# Mutating a minibinder against a MarR family regulator

The surface this binder covers is mostly helical and largely nonpolar: a patch of alanines, leucines and other aliphatic residues, with an exposed glycine and some polar and charged groups around the rim. It belongs to a DNA-binding MarR family transcriptional regulator from Actinomycetes, and the sequence here may be just one domain of that protein.

Target sequence: MSNEWELNPVINTTTRLAIMAVLAGAEEIEFGVARQAAGISDSVLSKQATALERAGYLKVRKGSIGRRPRTWLSLTDAGRTAIRSHIAALQGLLARANAAASDAPG

Starting minibinder, 72 residues: SEEEAEEQKEFILKPAGKLLIINLKPIDEEAAEKFEKIEKSGNKEEIKKFLESQKGKGIPEKLIDFLLEIIQ

Computed backbone of the complex, before any changes:
Amino acid sequence: MSNEWELNPVINTTTRLAIMAVLAGAEEIEFGVARQAAGISDSVLSKQATALERAGYLKVRKGSIGRRPRTWLSLTDAGRTAIRSHIAALQGLLARANAAASDAPG
Amino acid sequence: SEEEAEEQKEFILKPAGKLLIINLKPIDEEAAEKFEKIEKSGNKEEIKKFLESQKGKGIPEKLIDFLLEIIQ
Repeated sequence: MSNEWELNPVINTTTRLAIMAVLAGAEEIEFGVARQAAGISDSVLSKQATALERAGYLKVRKGSIGRRPRTWLSLTDAGRTAIRSHIAALQGLLARANAAASDAPG
Repeated sequence: SEEEAEEQKEFILKPAGKLLIINLKPIDEEAAEKFEKIEKSGNKEEIKKFLESQKGKGIPEKLIDFLLEIIQ
């Protein structure tokens, strides 16, 4: 029996949650755009993207725009499932808290 | 704890919301500014109505749907 509110420890850090959230909003995002949206440095994004790729949640695509090298990031199917399950767990925790609050006189 | 859950939803909502602002600015800068104000107010119903009104503008629907999922 699984608990919907159990949080995934691989993505349960502020920085990894931010990266996962940005990538969940698109099919694929250029590295600089992802960095800007997540509000982190290039080096932090690079390090955490490597960790998430090793965990099987993130894919890196290398290419170019003209002759400038570019990197694109996307979530794997497992990564998309992981962030969606994380959100469901958070919502489950909040739903149980609201049920407990309703039982208490106001 | 419920305080930790609300905090983590914020850490998910803020970067996804910033991605929306980045996508929306070149299309409709006034809408991007409006979202920034609405997001800061924290009014979930106002945020929901705004997001639904942005469908069909060339903003990826996946992004709008993800934001709607977060704010429930």

The binder meets the target with its first and fourth helices. Each design mutates the best sequence so far, which I call the incumbent. All structures and binding outcomes here are predicted rather than measured.

## 1. Positions 19 and 22

With L to D at position 19 and I to A at position 22, predicted binding is far weaker. In the incumbent, helix 1 lays L19 against target V22, G25, I29 and A37, and I22 against target Q36 and A37. The mutant cannot be placed reliably. Burying a charge and trimming a nonpolar neighbour could both hurt, and this design cannot separate them.

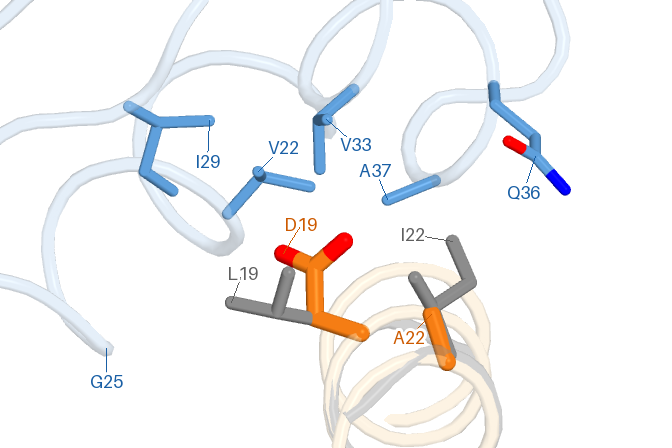
L to D at position 19 and I to A at position 22, overlaid on the incumbent's pose, with old side chains gray, new ones orange and target residues including V22, I29 and A37 blue. The close-ups each come from a single predicted structure, whose polar contacts are dashed; only those that persist from model to model count as bonds in the text.

## 2. Position 12

I to F at position 12 makes the modelled interaction weaker. The isoleucine, in helix 1, touches target L17, A21 and I87. Phenylalanine keeps these and adds I83, H86 and L90, while binder K9 loses target L90 and binder L19 loses target G25. The ring may disturb how the helix sits, despite reaching more of the target.

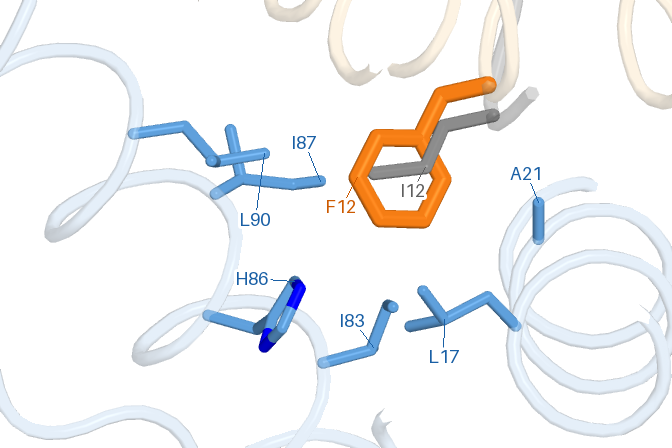
I to F at position 12, among target L17, A21, I83, H86, I87 and L90.

## 3. Positions 66 and 70

Combining F to V at position 66 with I to H at position 70 is far inferior by the score. On helix 4, F66 covers target A21, A24 and I87, whereas I70 only grazes target I87 and Q91. No dependable complex emerges. I suspect the lost ring, but the histidine may contribute too.

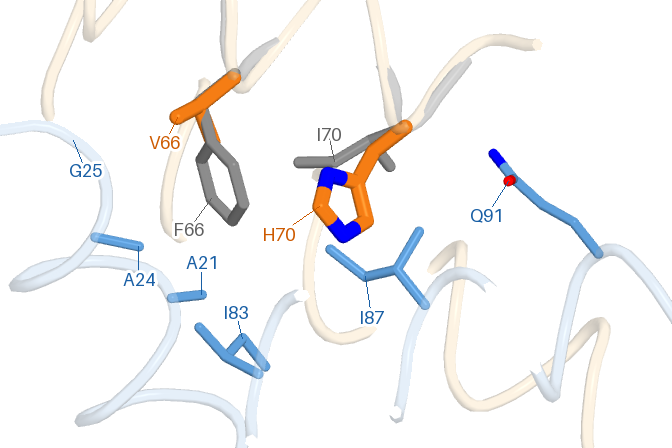
F to V at position 66 and I to H at position 70, overlaid on the incumbent's pose near target A21, A24, I87 and Q91.

## 4. Position 66

F to R at position 66 gives much weaker predicted binding, and the binder's placement is again uncertain. Target A21, A24 and I87 offer a nonpolar bed that suits a phenyl ring and has nothing to offset arginine's charge, which probably explains the result.

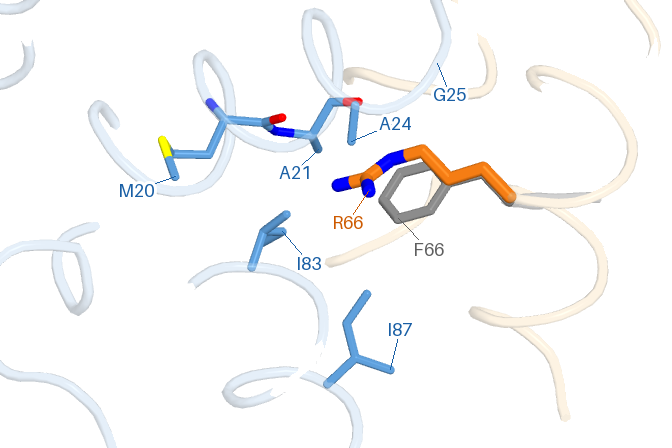
F to R at position 66, superimposed on the incumbent's pose beside target A21, A24, I83 and I87.

## 5. Position 63

After L to Y at position 63, the modelled interaction gets much weaker. This helix 4 leucine rests on target G25, and their backbones share a hydrogen bond. Tyrosine keeps the contact without the bond, and binder K62 comes off target G25 and A26. Glycine allows a very close approach, which the larger ring may prevent.

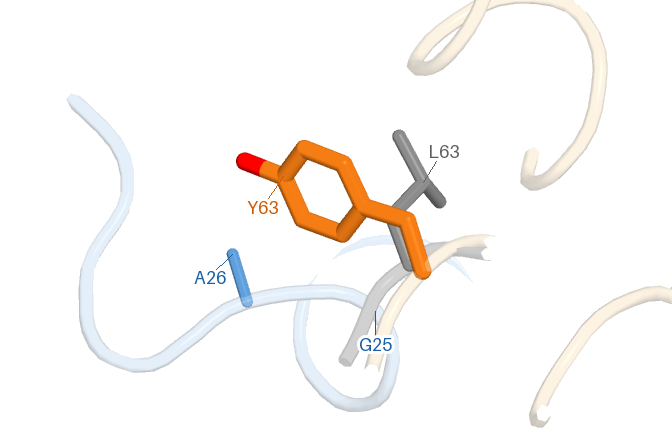
L to Y at position 63, next to target G25 and A26.

## 6. Position 19

L to P at position 19 is far inferior by the score. The leucine's packing on target V22, G25, I29 and A37 gives way to a complex with no reliable arrangement. Proline has less reach and lacks a backbone NH, so it may both uncover the patch and distort helix 1.

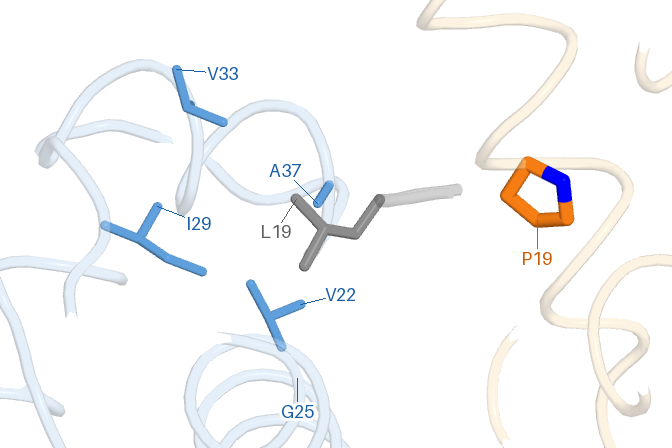
L to P at position 19, laid onto the incumbent's pose by target V22, G25, I29 and A37.

## 7. Position 12

I to L at position 12 leaves predicted binding about the same, so the incumbent stays. Leucine retains target L17 but gives up A21 and I87. Meanwhile binder F66 gains target I83, binder E69 gains target I87, and binder L19 loses target A37. The interface seems able to adjust around an aliphatic residue of equal size.

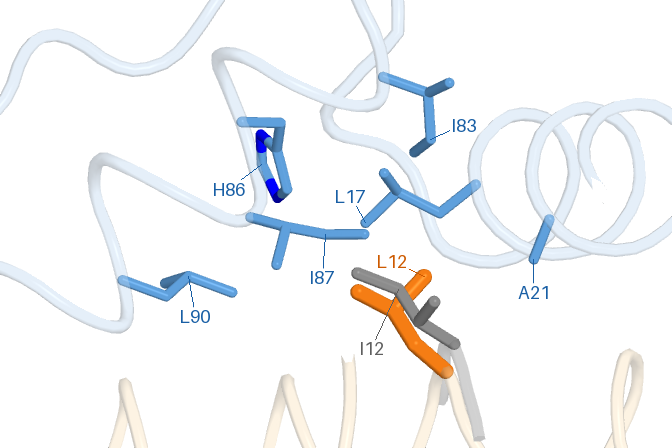
I to L at position 12, with target L17, A21, I87 and their neighbours.

## 8. Position 16

A to L at position 16 is roughly level by the score and is not kept. The helix 1 alanine hardly reaches target A21, while leucine packs against it. However, binder F66 loses that same A21, even as helix 4 gains contacts with target R84 and I87. The gains and losses may simply cancel.

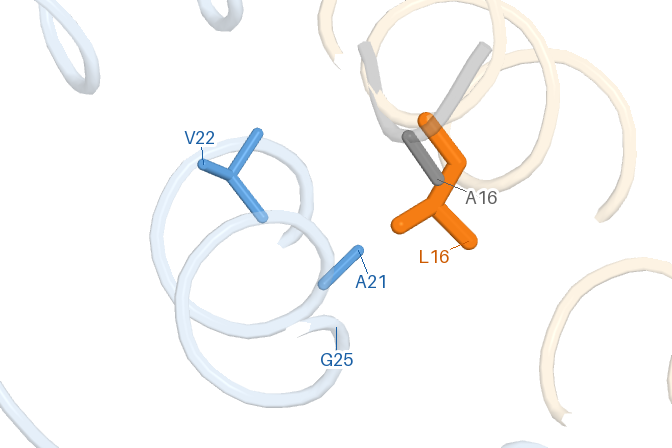
A to L at position 16, facing target A21, V22 and G25.

## 9. Position 19

Predicted binding is far weaker with L to S at position 19. Serine merely brushes target V22 and A37, binder I22 loses target Q36, and binder K62 loses target G25 and A26. Together with the aspartate and proline designs, this suggests that the patch needs a sizeable nonpolar side chain on a regular helix.

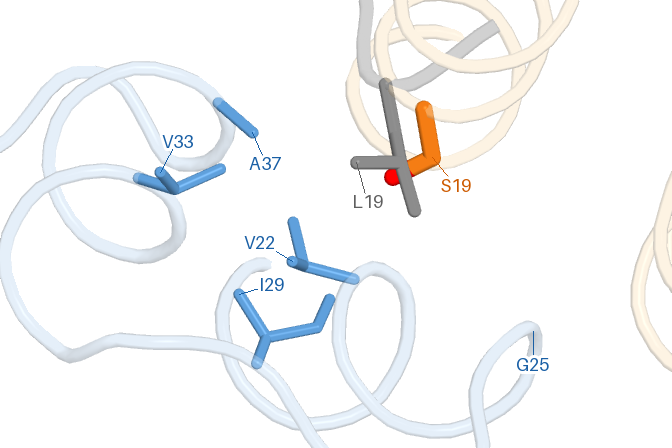
L to S at position 19, near target V22, G25, I29 and A37.

## 10. Position 12

I to N at position 12 makes the modelled interaction far weaker. Where isoleucine meets target L17, A21 and I87, asparagine finds no consistent partner. The binder shifts, and its N-terminal end loses contacts with target L94 and A97. An amide is probably too polar for a spot where isoleucine and leucine both serve.

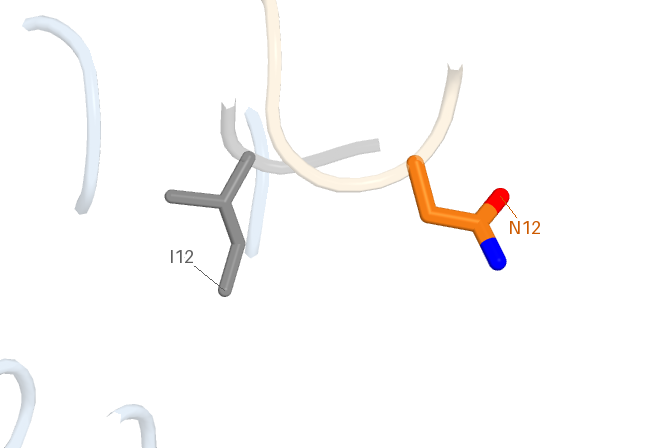
I to N at position 12, with the old binder overlaid on the new pose and no target residue near enough to draw.

## 11. Position 5

A to P at position 5 is superior by the score and becomes the incumbent. Both residues sit against target L93 and L94, and the only other change is that binder E2 leaves target A97, so the contacts do not explain the gain. Proline is often comfortable in a helix's first turn and might steady the start of helix 1.

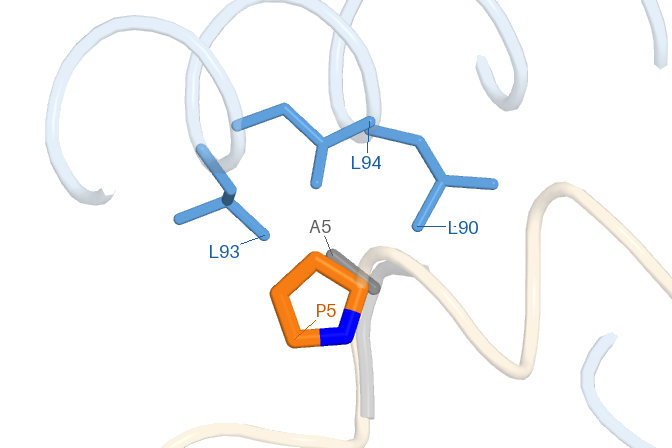
A to P at position 5, beside target L90, L93 and L94.

## 12. Positions 62 and 66

Adding K to Q at position 62 and F to T at position 66 makes predicted binding much weaker, with no trustworthy placement. Glutamine cannot replace the salt bridge from binder K62 to target E27, and threonine is small and polar for target A21, A24 and I87. Every replacement of F66 has fared badly, but the share of each mutation here is unknown.

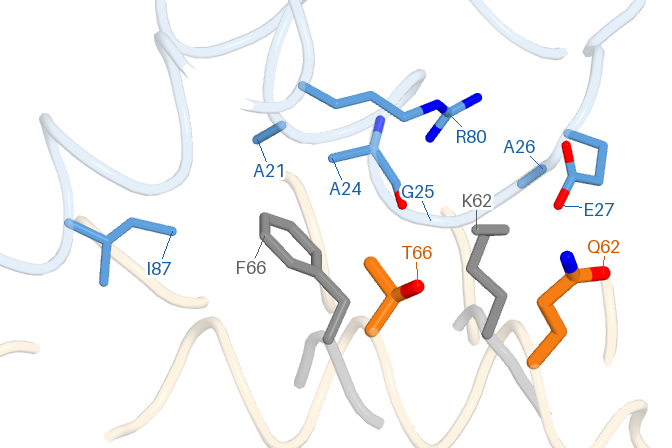
K to Q at position 62 and F to T at position 66, overlaid on the incumbent's pose near target A21, A24, E27 and I87.

## 13. Position 9

With K to L at position 9, the modelled interaction gets stronger, and the mutation is carried forward alongside P5. The incumbent's lysine leans on target L94. Leucine instead engages target I87, L90 and Q91, and binder P5 now reaches L90 too. A branched, uncharged side chain on helix 1 plausibly matches this mostly hydrophobic stretch better.

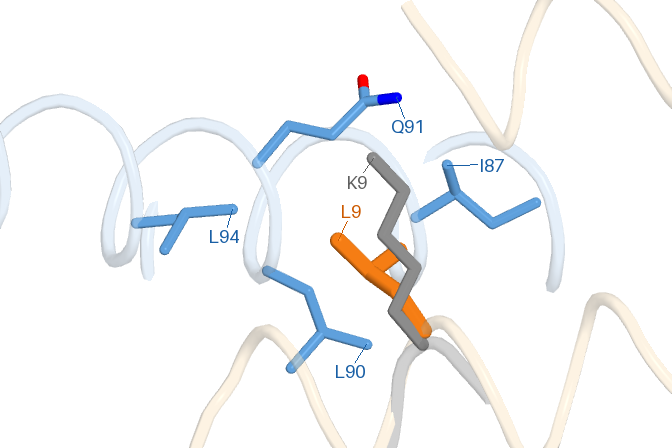
K to L at position 9, against target I87, L90, Q91 and L94.

## 14. Positions 15 and 69

P to T at position 15 together with E to L at position 69 gives stronger predicted binding, and both join the incumbent. Threonine keeps the proline's contact with target A18. Leucine gives up the salt bridge to target R84 but still packs on it, and the backbone hydrogen bond to target Q91 survives.

Elsewhere, binder F11 gains target A18 and binder F66 gains target G25, while binder L19 loses target V22 and A37. Removing a mid-helix proline may relax helix 1, but neither mutation is tested alone.

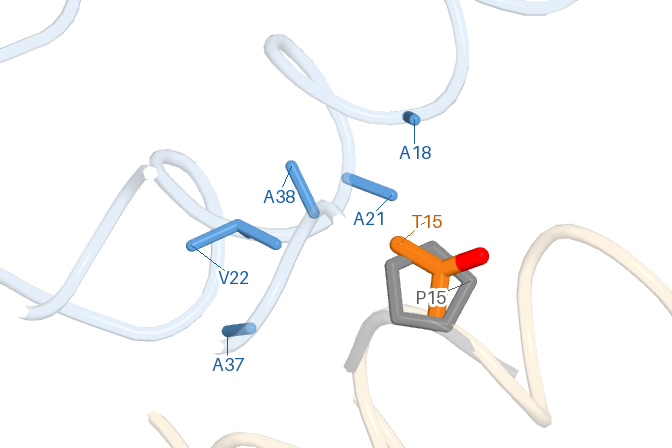
P to T at position 15, near target A18, A21 and V22.

## 15. Position 8

Q to E at position 8 leaves the modelled interaction essentially unchanged, so glutamine stays. Either side chain reaches from helix 1 to target L90, and glutamate adds a hydrogen bond to target H86. The cost of drawing a charge out of water may offset that bond.

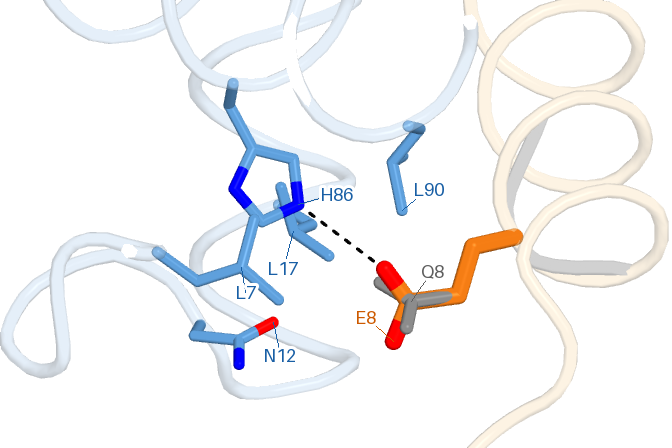
Q to E at position 8, with target N12, H86 and L90.

## 16. Position 9

L to F at position 9 is far inferior by the score. The ring keeps the leucine's contacts with target L90 and Q91 and adds L94. Binder Q8 and T15 also gain contacts, with target N12 and A21 respectively, while binder P5 loses target L90. These changes hardly explain so large a drop, though a rigid ring may fit poorly here.

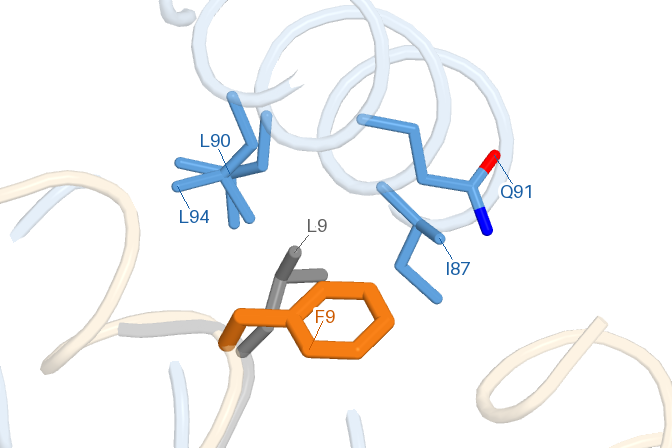
L to F at position 9, among target I87, L90, Q91 and L94.

## 17. Positions 8 and 18

Pairing Q to E at position 8 with K to R at position 18 makes no real difference to predicted binding, and neither is kept. Glutamate again bonds to target H86. Where the helix 1 lysine rests on target A37, arginine hydrogen bonds to the target backbone at A37 and A38, and binder L19 regains A37. The new bonds may only replace bonds to water.

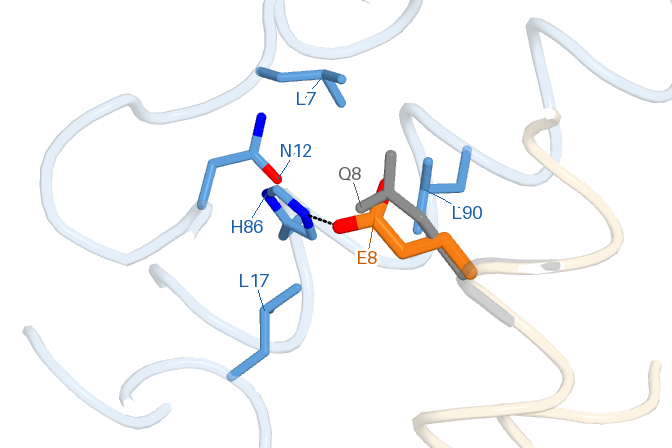
Q to E at position 8, shown with target L7, N12, L17, H86 and L90.

## 18. Positions 6 and 62

E to K at position 6 plus K to R at position 62 is about even by the score, so the incumbent holds. Position 6 touches target L94 with either charge, presumably through the side chain's hydrocarbon portion. Arginine preserves the salt bridge to target E27 and now packs on target R80, but remains close to its like charge.

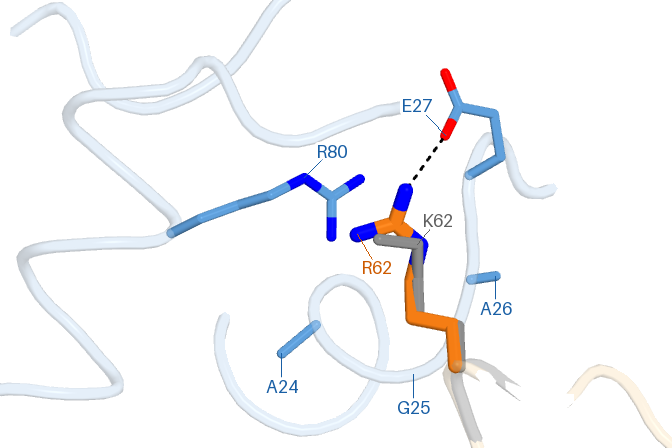
K to R at position 62, beside target G25, A26, E27 and R80.

## 19. Positions 6 and 8

With E to K at position 6 and Q to E at position 8, the modelled interaction is about as strong as before, and neither mutation is adopted. The positions still touch target L94 and L90 respectively, this time without the glutamate's bond to target H86. Both seem tolerant of these charge changes.

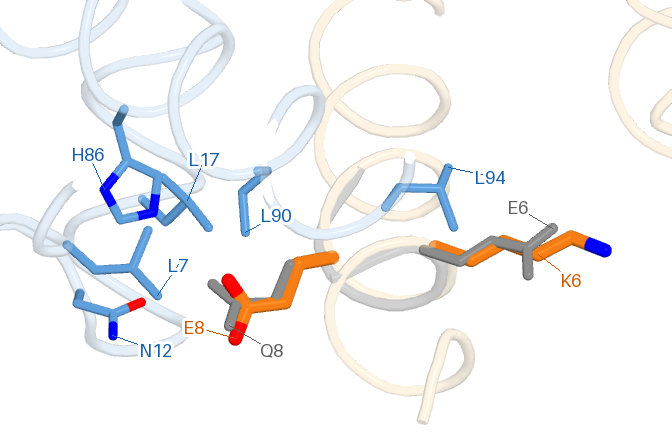
Q to E at position 8 and E to K at position 6, near target H86, L90 and L94.

## What the target wants

The best design overall is design 14, far superior to the start by the score and with a confidently predicted interface. It carries A to P at position 5, K to L at position 9, P to T at position 15 and E to L at position 69.

Final sequence: SEEEPEEQLEFILKTAGKLLIINLKPIDEEAAEKFEKIEKSGNKEEIKKFLESQKGKGIPEKLIDFLLLIIQ

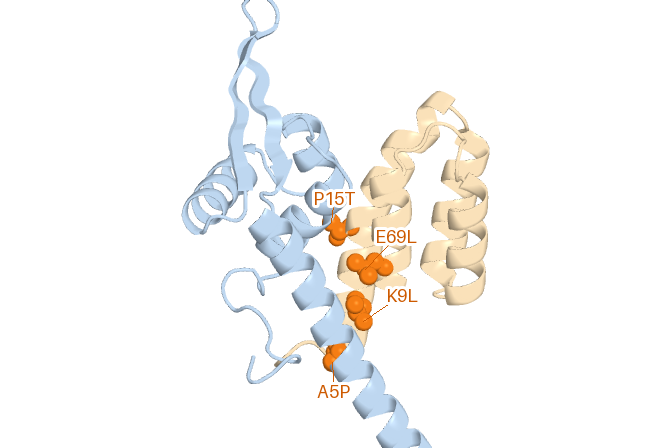
The whole final complex, with the target pale blue, the binder pale orange and side chains that differ from the start as orange spheres.

The predictions favor a nonpolar face with carefully sized side chains. On binder helix 1, that means leucine at position 9 against target L90 and Q91, isoleucine or leucine at 12 near target L17 and I87, and leucine at 19 over target G25 and I29. On helix 4, they favor leucine at 63, close against target G25, and phenylalanine at 66 across target A21, A24 and I87.

Around this core, they favor proline at position 5, with T15 and L69 supported only as a pair. Lysine or arginine at 62 maintains the salt bridge to target E27, although its value is never isolated. The polar swaps at 6, 8 and 18 bring no predicted gain, even when they add hydrogen bonds.

The predictions argue against polar or charged residues at 12, 19 and 66, proline at 19, and aromatic rings at 9, 12 and 63. On this surface, a larger side chain can touch more of the target and still give weaker predicted binding.